This site on a DUF4325 domain-containing protein from Neisseriales poses a problem of mixed chemistry. Acidic and basic side chains lie among hydrophobic ones on its helices, which trail off into a short tail. An antibody Fv has to accommodate all of these with its heavy chain (HC) and light chain (LC).

Target sequence: MVTISVASKVKEAYTYENGRTVFNAINNEFEKGNDVELSFDGFTVIPSSFANGCFVVLLEKYGFDRIKQNLKIIHSTKQINQMIKSRLEFENVRINQM

Starting design: VH: EVQLVESGGGLVKPGGSLKLSCTASGFTFSSYHMSWVRQTPEKRLEWVAFISKDGSKTYYPDTVKGRFTISRDNAENTLYLQMSSLKSEDTAIYYCARVLRGRFDYWGLGTTLTVSS VL: DIQMTQSPSSLSASLGGRVTITCKASQDINYGLAWYQHKPGKGPRLLIHYAFLLQPGIPSRFSGSGSGRDYSFSISNLEPEDVATYYCLQTYSGYSFGAGTKLELK

Structure prediction before any mutation:
């Protein structure tokens, strides 16, 4: 289990590209076979653009069950958790129809 | 490990019918959507049919709708394509493809259909 | 229906070189694009999905990029095994292939 701080990877958790930077950090650990704890310490909200660049890309690569098993969100807020959940659930329904 | 083996291709006259089969091994067949894709003599790739993992949903492009029927037997790990009212433009190599989250991640070697008078 | 315009139709390049192939969609496809390699007598091989995600076992000298309607695929450090025809596939709405690019070595 490796802890990754969002604040250590990006100054802002705002843009799609900020999301892609965090995706790359998580993906590097997943490819090594490590589970990841992702810390949102220092952030209170994220927009859908960040969630799309990070979590939707993880969903496209690994699928929903793998994310649930290997990724934990820590030091988070209700808004951040709800944004991640809603984006993953919406996209997971669409992807499974395909 | 994943293997998809197509069979049933041949020479058919226009207006004829033919049924293709694809046998799957090396994965849990009933967990995946499946598709048929063909390559024309001009080397173009064309999607032909899609079937959901439980067989409840099927989709076709307009070019084959009403003439082709995709089906599956999950107990026998087999995918089928029933083709009727065949035309010369249906001449192609037909590939069985596994669908994973919207993409064709494994393909067979193909079976050739020639529609000629 | 989404139309995919793939270019060029053919390429000739040297061993160790780099090539780039492009696909343009008739509408935004939001990264719903895959790249395939096809050799005679074999089934197509998936190289890249979601525009830039490399399939397991595919060498990192293969890459993809783009967004919206405009997508690119590149091979660096060309090897003899890369001689093949390459296709893009949009997977955003239905399935539409590009016309293909035949790659040859000089």
């Amino acid at each position: 289990m490796v802890t990754i701080s969002v604040a250590s990877k990006v100054k802002e958790a705002y843009t799609y590209e900020n999301g892609r930077t965090v995706f790359n950090a998580i993906n590097n650990e997943f490819e090594k076979g490590n589970d990841v704890e992702l810390s949102f310490d220092g952030f209170t909200v994220i927009p859908s653009s960040f969630a799309n660049g990070c979590f939707v890309v993880l969903l496209e690569k690994y699928g929903f069950d793998r994310i649930k098993q290997n990724l934990k969100i820590i030091h988070s807020t209700k808004q951040i958790n709800q944004m991640i959940k809603s984006r993953l659930e919406f996209e997971n329904v669409r992807i499974n129809q395909m | 490990e994943v293997q998809l083996v197509e069979s049933g291709g041949g020479l058919v006259k226009p207006g004829g019918s033919l049924k293709l089969s694809c046998t799957a091994s090396g994965f849990t067949f009933s967990s995946y959507h499946m598709s048929w894709v063909r390559q024309t003599p001009e080397k173009r790739l064309e999607w032909v049919a899609f079937i959901s993992k439980d067989g409840s949903k099927t989709y076709y492009p307009d070019t084959v709708k009403g003439r082709f029927t995709i089906s599956r037997d999950n107990a026998e790990n087999t995918l089928y394509l029933q083709m009727s009212s065949l035309k010369s433009e249906d001449t192609a190599i037909y590939y069985c493809a596994r669908v994973l989250r919207g993409r064709f991640d494994y393909w067979g070697l193909g079976t050739t259909l020639t529609v000629s008078s | 229906d989404i139309q995919m315009t793939q270019s060029p139709s053919s390429l000739s390049a040297s061993l160790g070189g780099r090539v780039t192939i492009t696909c343009k969609a008739s509408q935004d496809i939001n990264y719903g694009l895959a790249w395939y390699q096809h050799k005679p007598g074999k089934g197509p091989r998936l190289l890249i999905h979601y525009a830039f995600l490399l399939q397991p076992g595919i060498p990192s000298r293969f890459s993809g990029s783009g967004s919206g309607r405009d997508y690119s695929f590149s091979i660096s450090n060309l090897e003899p095994e890369d001689v093949a025809t390459y296709y893009c596939l949009q997977t955003y709405s239905g399935y539409s292939f590009g016309a293909g690019t035949k790659l040859e070595l000089k």

All structures and binding effects here come from calculation, with no measurement behind them. Numbering is sequential along each chain, and residues without an HC or LC label belong to the target.

## Round 1: HC 101

The edit is HC Arg101 to Trp, in CDR-H3. The arginine hydrogen-bonds to the backbone of Glu60 and Lys61 and rests against Gly63 and Ile95. Predicted binding is essentially unchanged, so the starting sequence remains the working design. Tryptophan gives up those bonds but lies against Tyr62, Gly63 and Ile95 and hydrogen-bonds to Asn96, apparently an even trade.

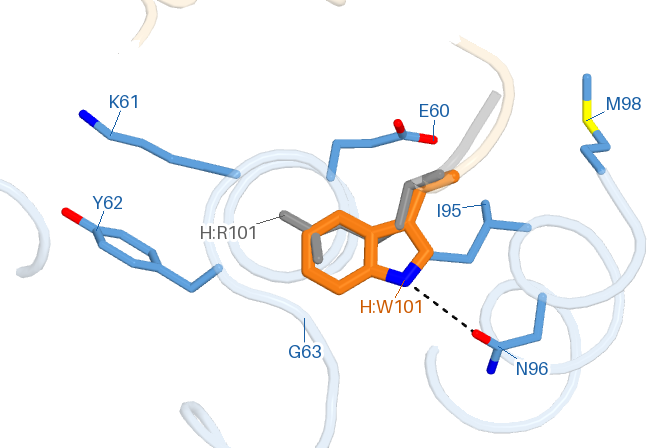
HC Arg101 to Trp near Glu60, Lys61, Ile95 and Asn96, with the old side chain gray, the new one orange and target residues blue. These views use one predicted model apiece and draw its polar contacts as dashes; the text counts only contacts that most of the models share.

## Round 2: HC 99, HC 101 and LC 53

This round combines HC Val99 to Gly, HC Arg101 to His and LC Leu53 to Gln. The valine only grazes Met98, the arginine binds backbone as above, and the leucine sits against Phe23, Val57, Glu60 and Lys61. The calculation strongly disfavors the set, and it is dropped. No reliable pose emerges. Lost hydrogen bonds, lost hydrophobic contact or a looser loop could each contribute.

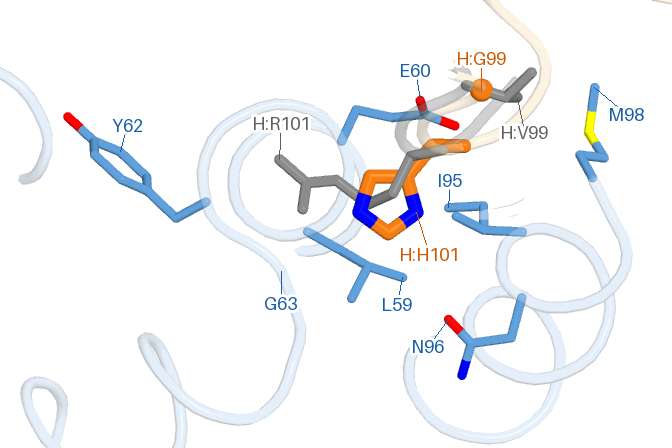
HC Arg101 to His and HC Val99 to Gly, laid onto the earlier pose near Glu60, Ile95 and Met98.

## Round 3: HC 101

HC Arg101 to Asn replaces the side chain that spans Glu60, Lys61, Gly63 and Ile95. Predicted binding is much weaker, and arginine stays. Asparagine touches only Ile95. It probably lacks both the reach of arginine and the compensating surface of tryptophan.

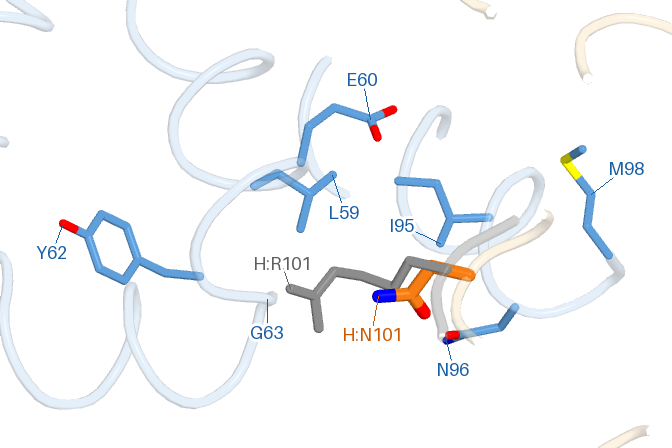
HC Arg101 to Asn among Glu60, Gly63 and Ile95.

## Round 4: LC 52

In CDR-L2, LC Phe52 to Thr removes a ring that leans on Arg20 and Val57. The variant is far inferior by the score and is discarded. The complex cannot be placed with confidence, but threonine plausibly loses the ring's contact with Arg20 without offering much in return.

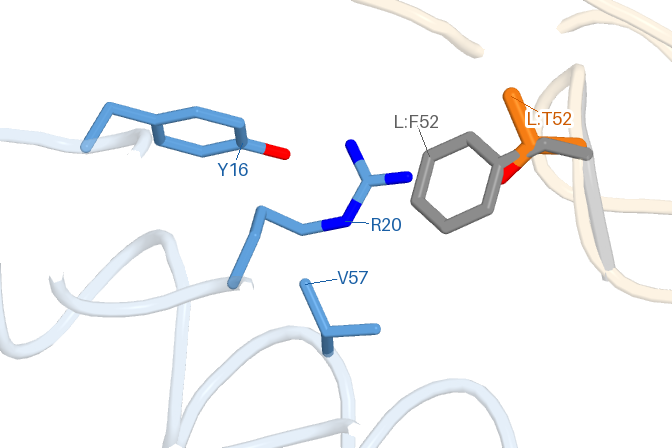
LC Phe52 to Thr, overlaid on the earlier pose beside Arg20 and Val57.

## Round 5: LC 52

LC Phe52 to Leu swaps the same ring, against Arg20 and Val57, for an aliphatic group. Predicted binding is again much weaker, so the working design stands. The pose is uncertain here too. Hydrophobicity alone seems insufficient, perhaps because an aromatic face suits arginine's flat, charged head better than leucine does.

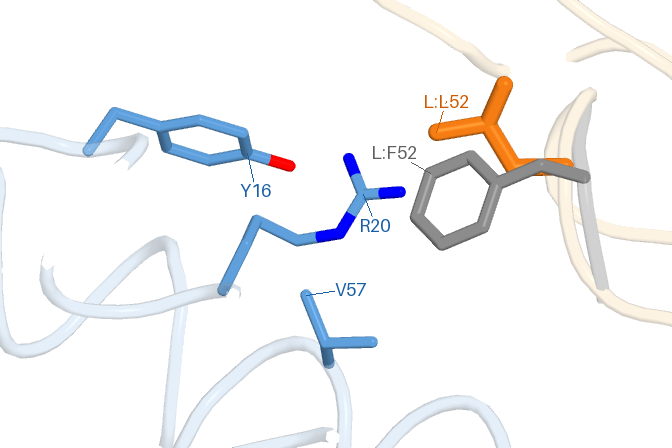
LC Phe52 to Leu, overlaid on the earlier pose beside Arg20 and Val57.

## Round 6: LC 52

LC Phe52 to Asp puts an acid where the ring meets Arg20 and Val57. The calculation favors it, and it enters the working design. Aspartate forms a salt bridge with Arg20, which likely outweighs the lost packing and supplies what threonine and leucine cannot. Elsewhere, HC Tyr59 gains contact with Met98 and LC Leu53 loses contact with Glu60.

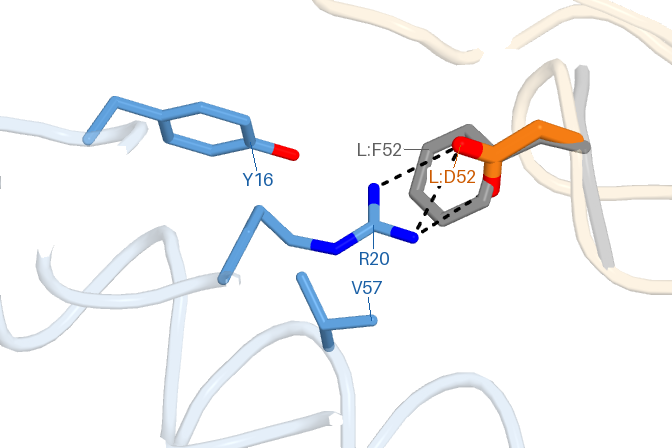
LC Phe52 to Asp next to Arg20 and Val57.

## Round 7: HC 102

HC Gly102 to Arg adds a side chain where glycine makes a backbone-to-backbone hydrogen bond with Met98. Predicted binding is stronger, and the edit is carried forward. Arginine retains that bond and lies along Ile95 and Met98. The added packing apparently outweighs any repulsion from nearby Arg94.

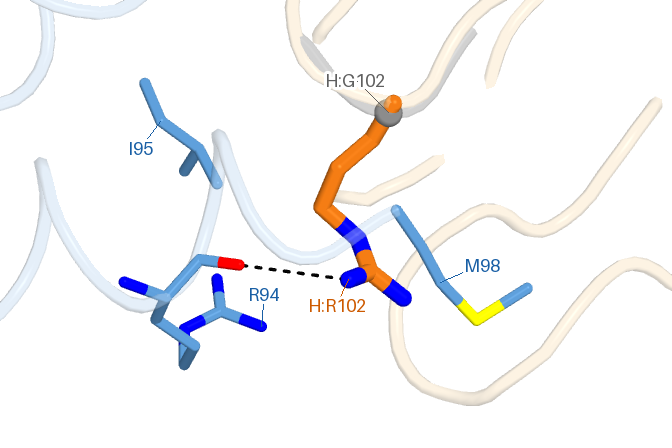
HC Gly102 to Arg alongside Arg94, Ile95 and Met98.

## Round 8: HC 102

HC Arg102 to Ala trims the side chain that touches Ile95 and Met98 and approaches Arg94. This is inferior by the score, so arginine is retained. Alanine makes backbone hydrogen bonds with Ile95 and Met98 and avoids the like charge, but loses the packing. That supports the inference that side-chain length matters here.

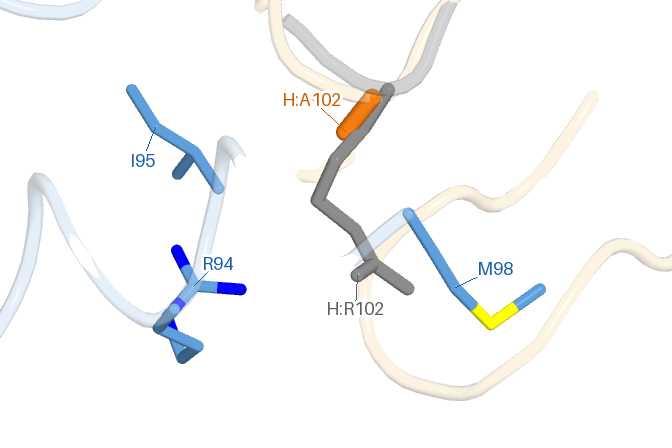
HC Arg102 to Ala alongside Arg94, Ile95 and Met98.

## Round 9: LC 31

LC Tyr31 to Leu, in CDR-L1, replaces a ring resting on Tyr16. Predicted binding is about level, and the working design keeps tyrosine. Leucine merely brushes Tyr16, suggesting that close contact between the rings is dispensable.

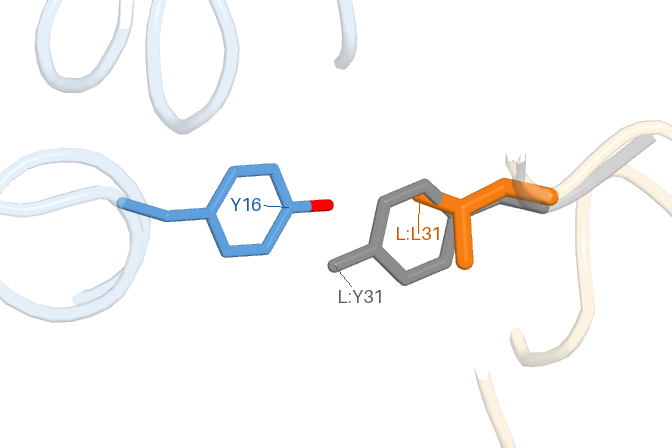
LC Tyr31 to Leu facing Tyr16.

## Round 10: LC 31

LC Tyr31 to Ile alters the same contact with Tyr16. The calculation heavily disfavors it, and it is set aside. Like leucine, isoleucine hardly reaches Tyr16, while HC Arg101 and HC Arg103 gain hydrogen bonds to the backbone of Leu59 and Glu60, respectively. These contacts do not explain the drop, though branching next to the backbone might disturb the loop.

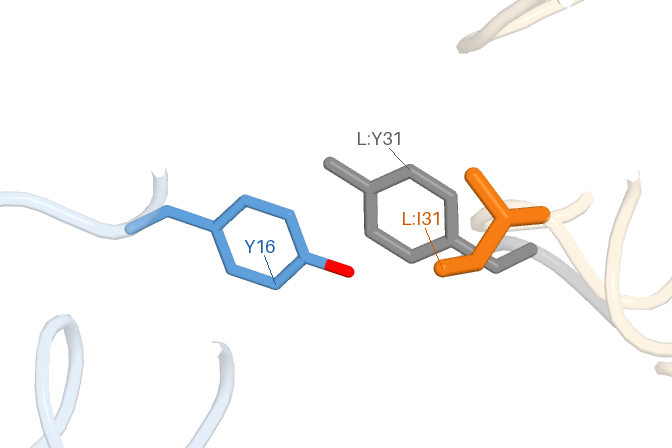
LC Tyr31 to Ile facing Tyr16.

## Round 11: LC 53

LC Leu53 to Val shortens a side chain now nestled against Phe23, Val57 and Lys61. The result is much weaker predicted binding, and leucine stays. Valine keeps only Lys61, probably being too short for the hydrophobic patch. New contacts from HC Arg101 to Leu59 and Glu60, and from HC Arg103 to Glu60, do not compensate.

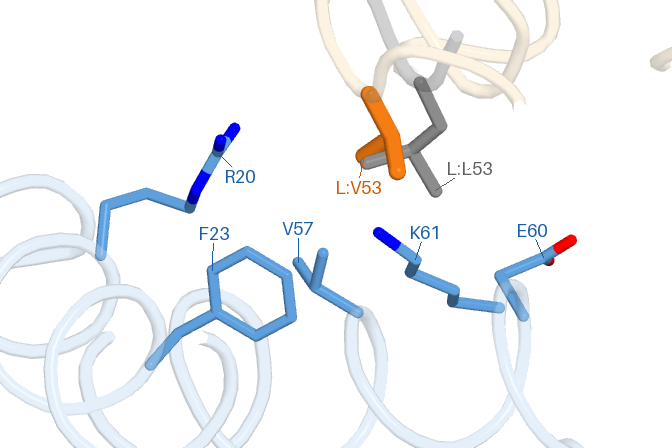
LC Leu53 to Val near Phe23, Val57 and Lys61.

## Round 12: HC 99, LC 32 and LC 49

The edits are HC Val99 to Ile, LC Gly32 to Arg and LC His49 to Gln. The valine skims Met98, the glycine has no stable target contact, and the framework histidine hydrogen-bonds to the Glu60 backbone. Together they are superior by the score, and all join the working design.

LC Arg32 forms salt bridges with Glu60 and Glu91 and touches Arg94 despite their shared charge. LC Gln49 preserves the backbone bond, while HC Ile99 makes no lasting contact. HC Arg103 gains a bond to the Glu60 backbone, and HC Arg102 now bonds to the Met98 backbone through its side chain. The salt bridges are a plausible source of the gain, but no edit is tested alone.

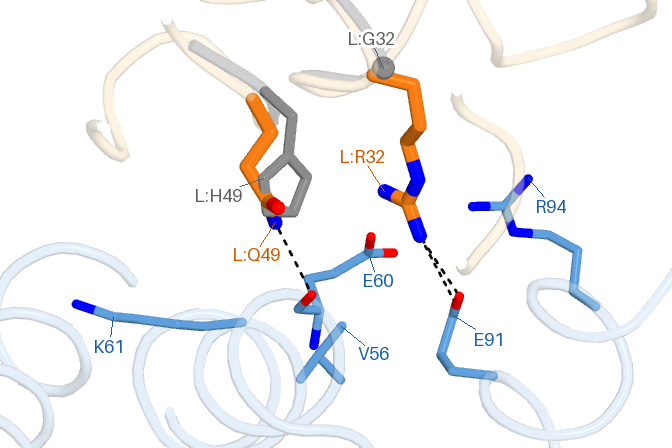
LC Gly32 to Arg and LC His49 to Gln around Glu60, Glu91 and Arg94.

## Round 13: HC 33, LC 50 and LC 94

Next come HC His33 to Tyr, LC Tyr50 to Asn and LC Gly94 to Lys. The histidine bonds to the Asn96 backbone, the tyrosine covers Val57 and Glu60, and the glycine is marginally in contact with Met98. Predicted binding is far weaker, and none is kept.

HC Tyr33 and LC Lys94 reproduce the old contacts. LC Asn50 hydrogen-bonds to Glu60, but both it and LC Leu53 lose Val57. LC Gln49 and HC Arg102 also lose their bonds to Glu60 and Met98, although the latter gains one to Gln97. Uncovering Val57 may be costly, but the edits cannot be separated.

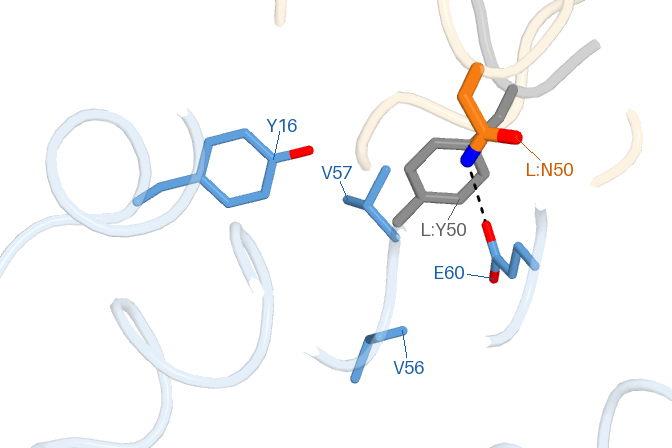
LC Tyr50 to Asn beside Val57 and Glu60.

## Round 14: HC 59, LC 31 and LC 50

HC Tyr59 to Leu, LC Tyr31 to Met and LC Tyr50 to Ile remove rings that touch, in turn, Met98, Tyr16, and Val57 with Glu60. The combination is disfavored by the calculation and is not adopted.

HC Leu59 still meets Met98, LC Met31 only brushes Tyr16 and Arg20, and LC Ile50 keeps Glu60 but loses Val57. HC Trp47 loses Met98, and the LC Gln49 bond to Glu60 disappears as other hydrogen bonds rearrange. Thinner packing overall is a possible cause.

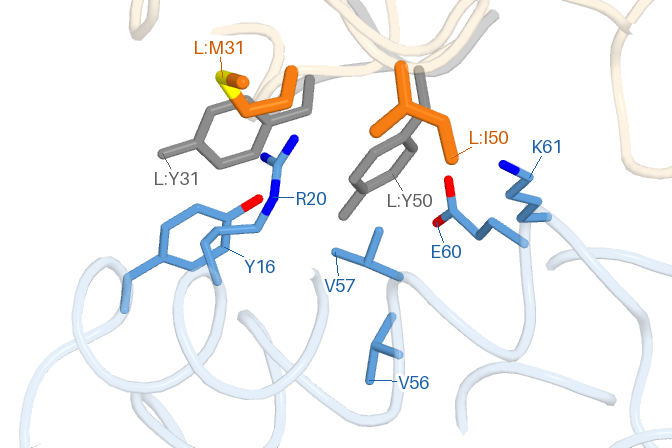
LC Tyr50 to Ile and LC Tyr31 to Met near Tyr16, Arg20, Val57 and Glu60.

## Round 15: HC 50, HC 59 and LC 52

This round brings HC Phe50 to Tyr, HC Tyr59 to Trp and LC Asp52 to Tyr. The original HC rings both touch Met98, and the aspartate pairs with Arg20. Predicted binding scarcely moves, leaving the working design as it is.

Both new HC rings still contact Met98, though HC Arg102 no longer packs there and gains a bond to the Gln97 backbone. LC Tyr52 lies against Arg20 and Val57 and hydrogen-bonds to Tyr16. This may replace the salt bridge, unless the HC edits mask a loss.

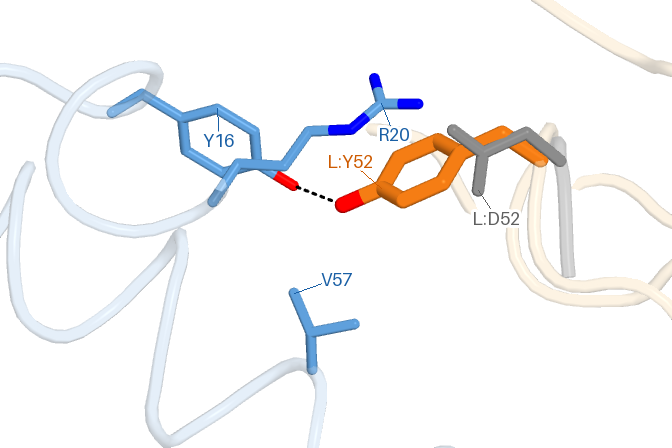
LC Asp52 to Tyr among Tyr16, Arg20 and Val57.

## The resulting design

The best design overall comes from round 12. It carries HC Val99 to Ile, HC Gly102 to Arg, LC Gly32 to Arg, LC His49 to Gln and LC Phe52 to Asp. Its predicted binding is far stronger than the start's, and its interface is modelled with confidence.

Final design: VH: EVQLVESGGGLVKPGGSLKLSCTASGFTFSSYHMSWVRQTPEKRLEWVAFISKDGSKTYYPDTVKGRFTISRDNAENTLYLQMSSLKSEDTAIYYCARILRRRFDYWGLGTTLTVSS VL: DIQMTQSPSSLSASLGGRVTITCKASQDINYRLAWYQHKPGKGPRLLIQYADLLQPGIPSRFSGSGSGRDYSFSISNLEPEDVATYYCLQTYSGYSFGAGTKLELK

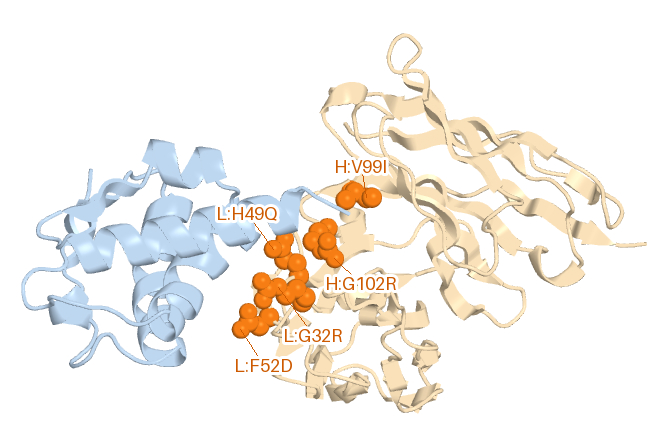
The whole final complex, with the target pale blue, the binder pale orange and side chains changed from the start as orange spheres.

## What the target wants

Around Glu60, the predictions favor a large residue at HC 101, either arginine reaching the backbone or tryptophan spreading over its neighbors. They also favor LC Arg32 bridging Glu60 and Glu91, with LC Gln49 bonding to backbone, though only as part of a combined change.

Opposite Arg20, they favor aspartate at LC 52, with an aromatic ring as the apparent alternative. Phe23 and Val57 are best served by leucine at LC 53, probably supported by tyrosine at LC 50. Along the tail, the calculations prefer a long side chain at HC 102 against Ile95 and Met98. In the final model, HC Trp47, HC Phe50, HC Tyr59 and LC Tyr95 surround Met98, while HC His33 holds the Asn96 backbone.

The predictions argue against asparagine at HC 101, glycine or alanine at HC 102, threonine or leucine at LC 52, valine at LC 53, and isoleucine at LC 31, where tyrosine or leucine serves. A nearby like charge from Arg94 appears tolerable when the side chain brings useful contacts with it.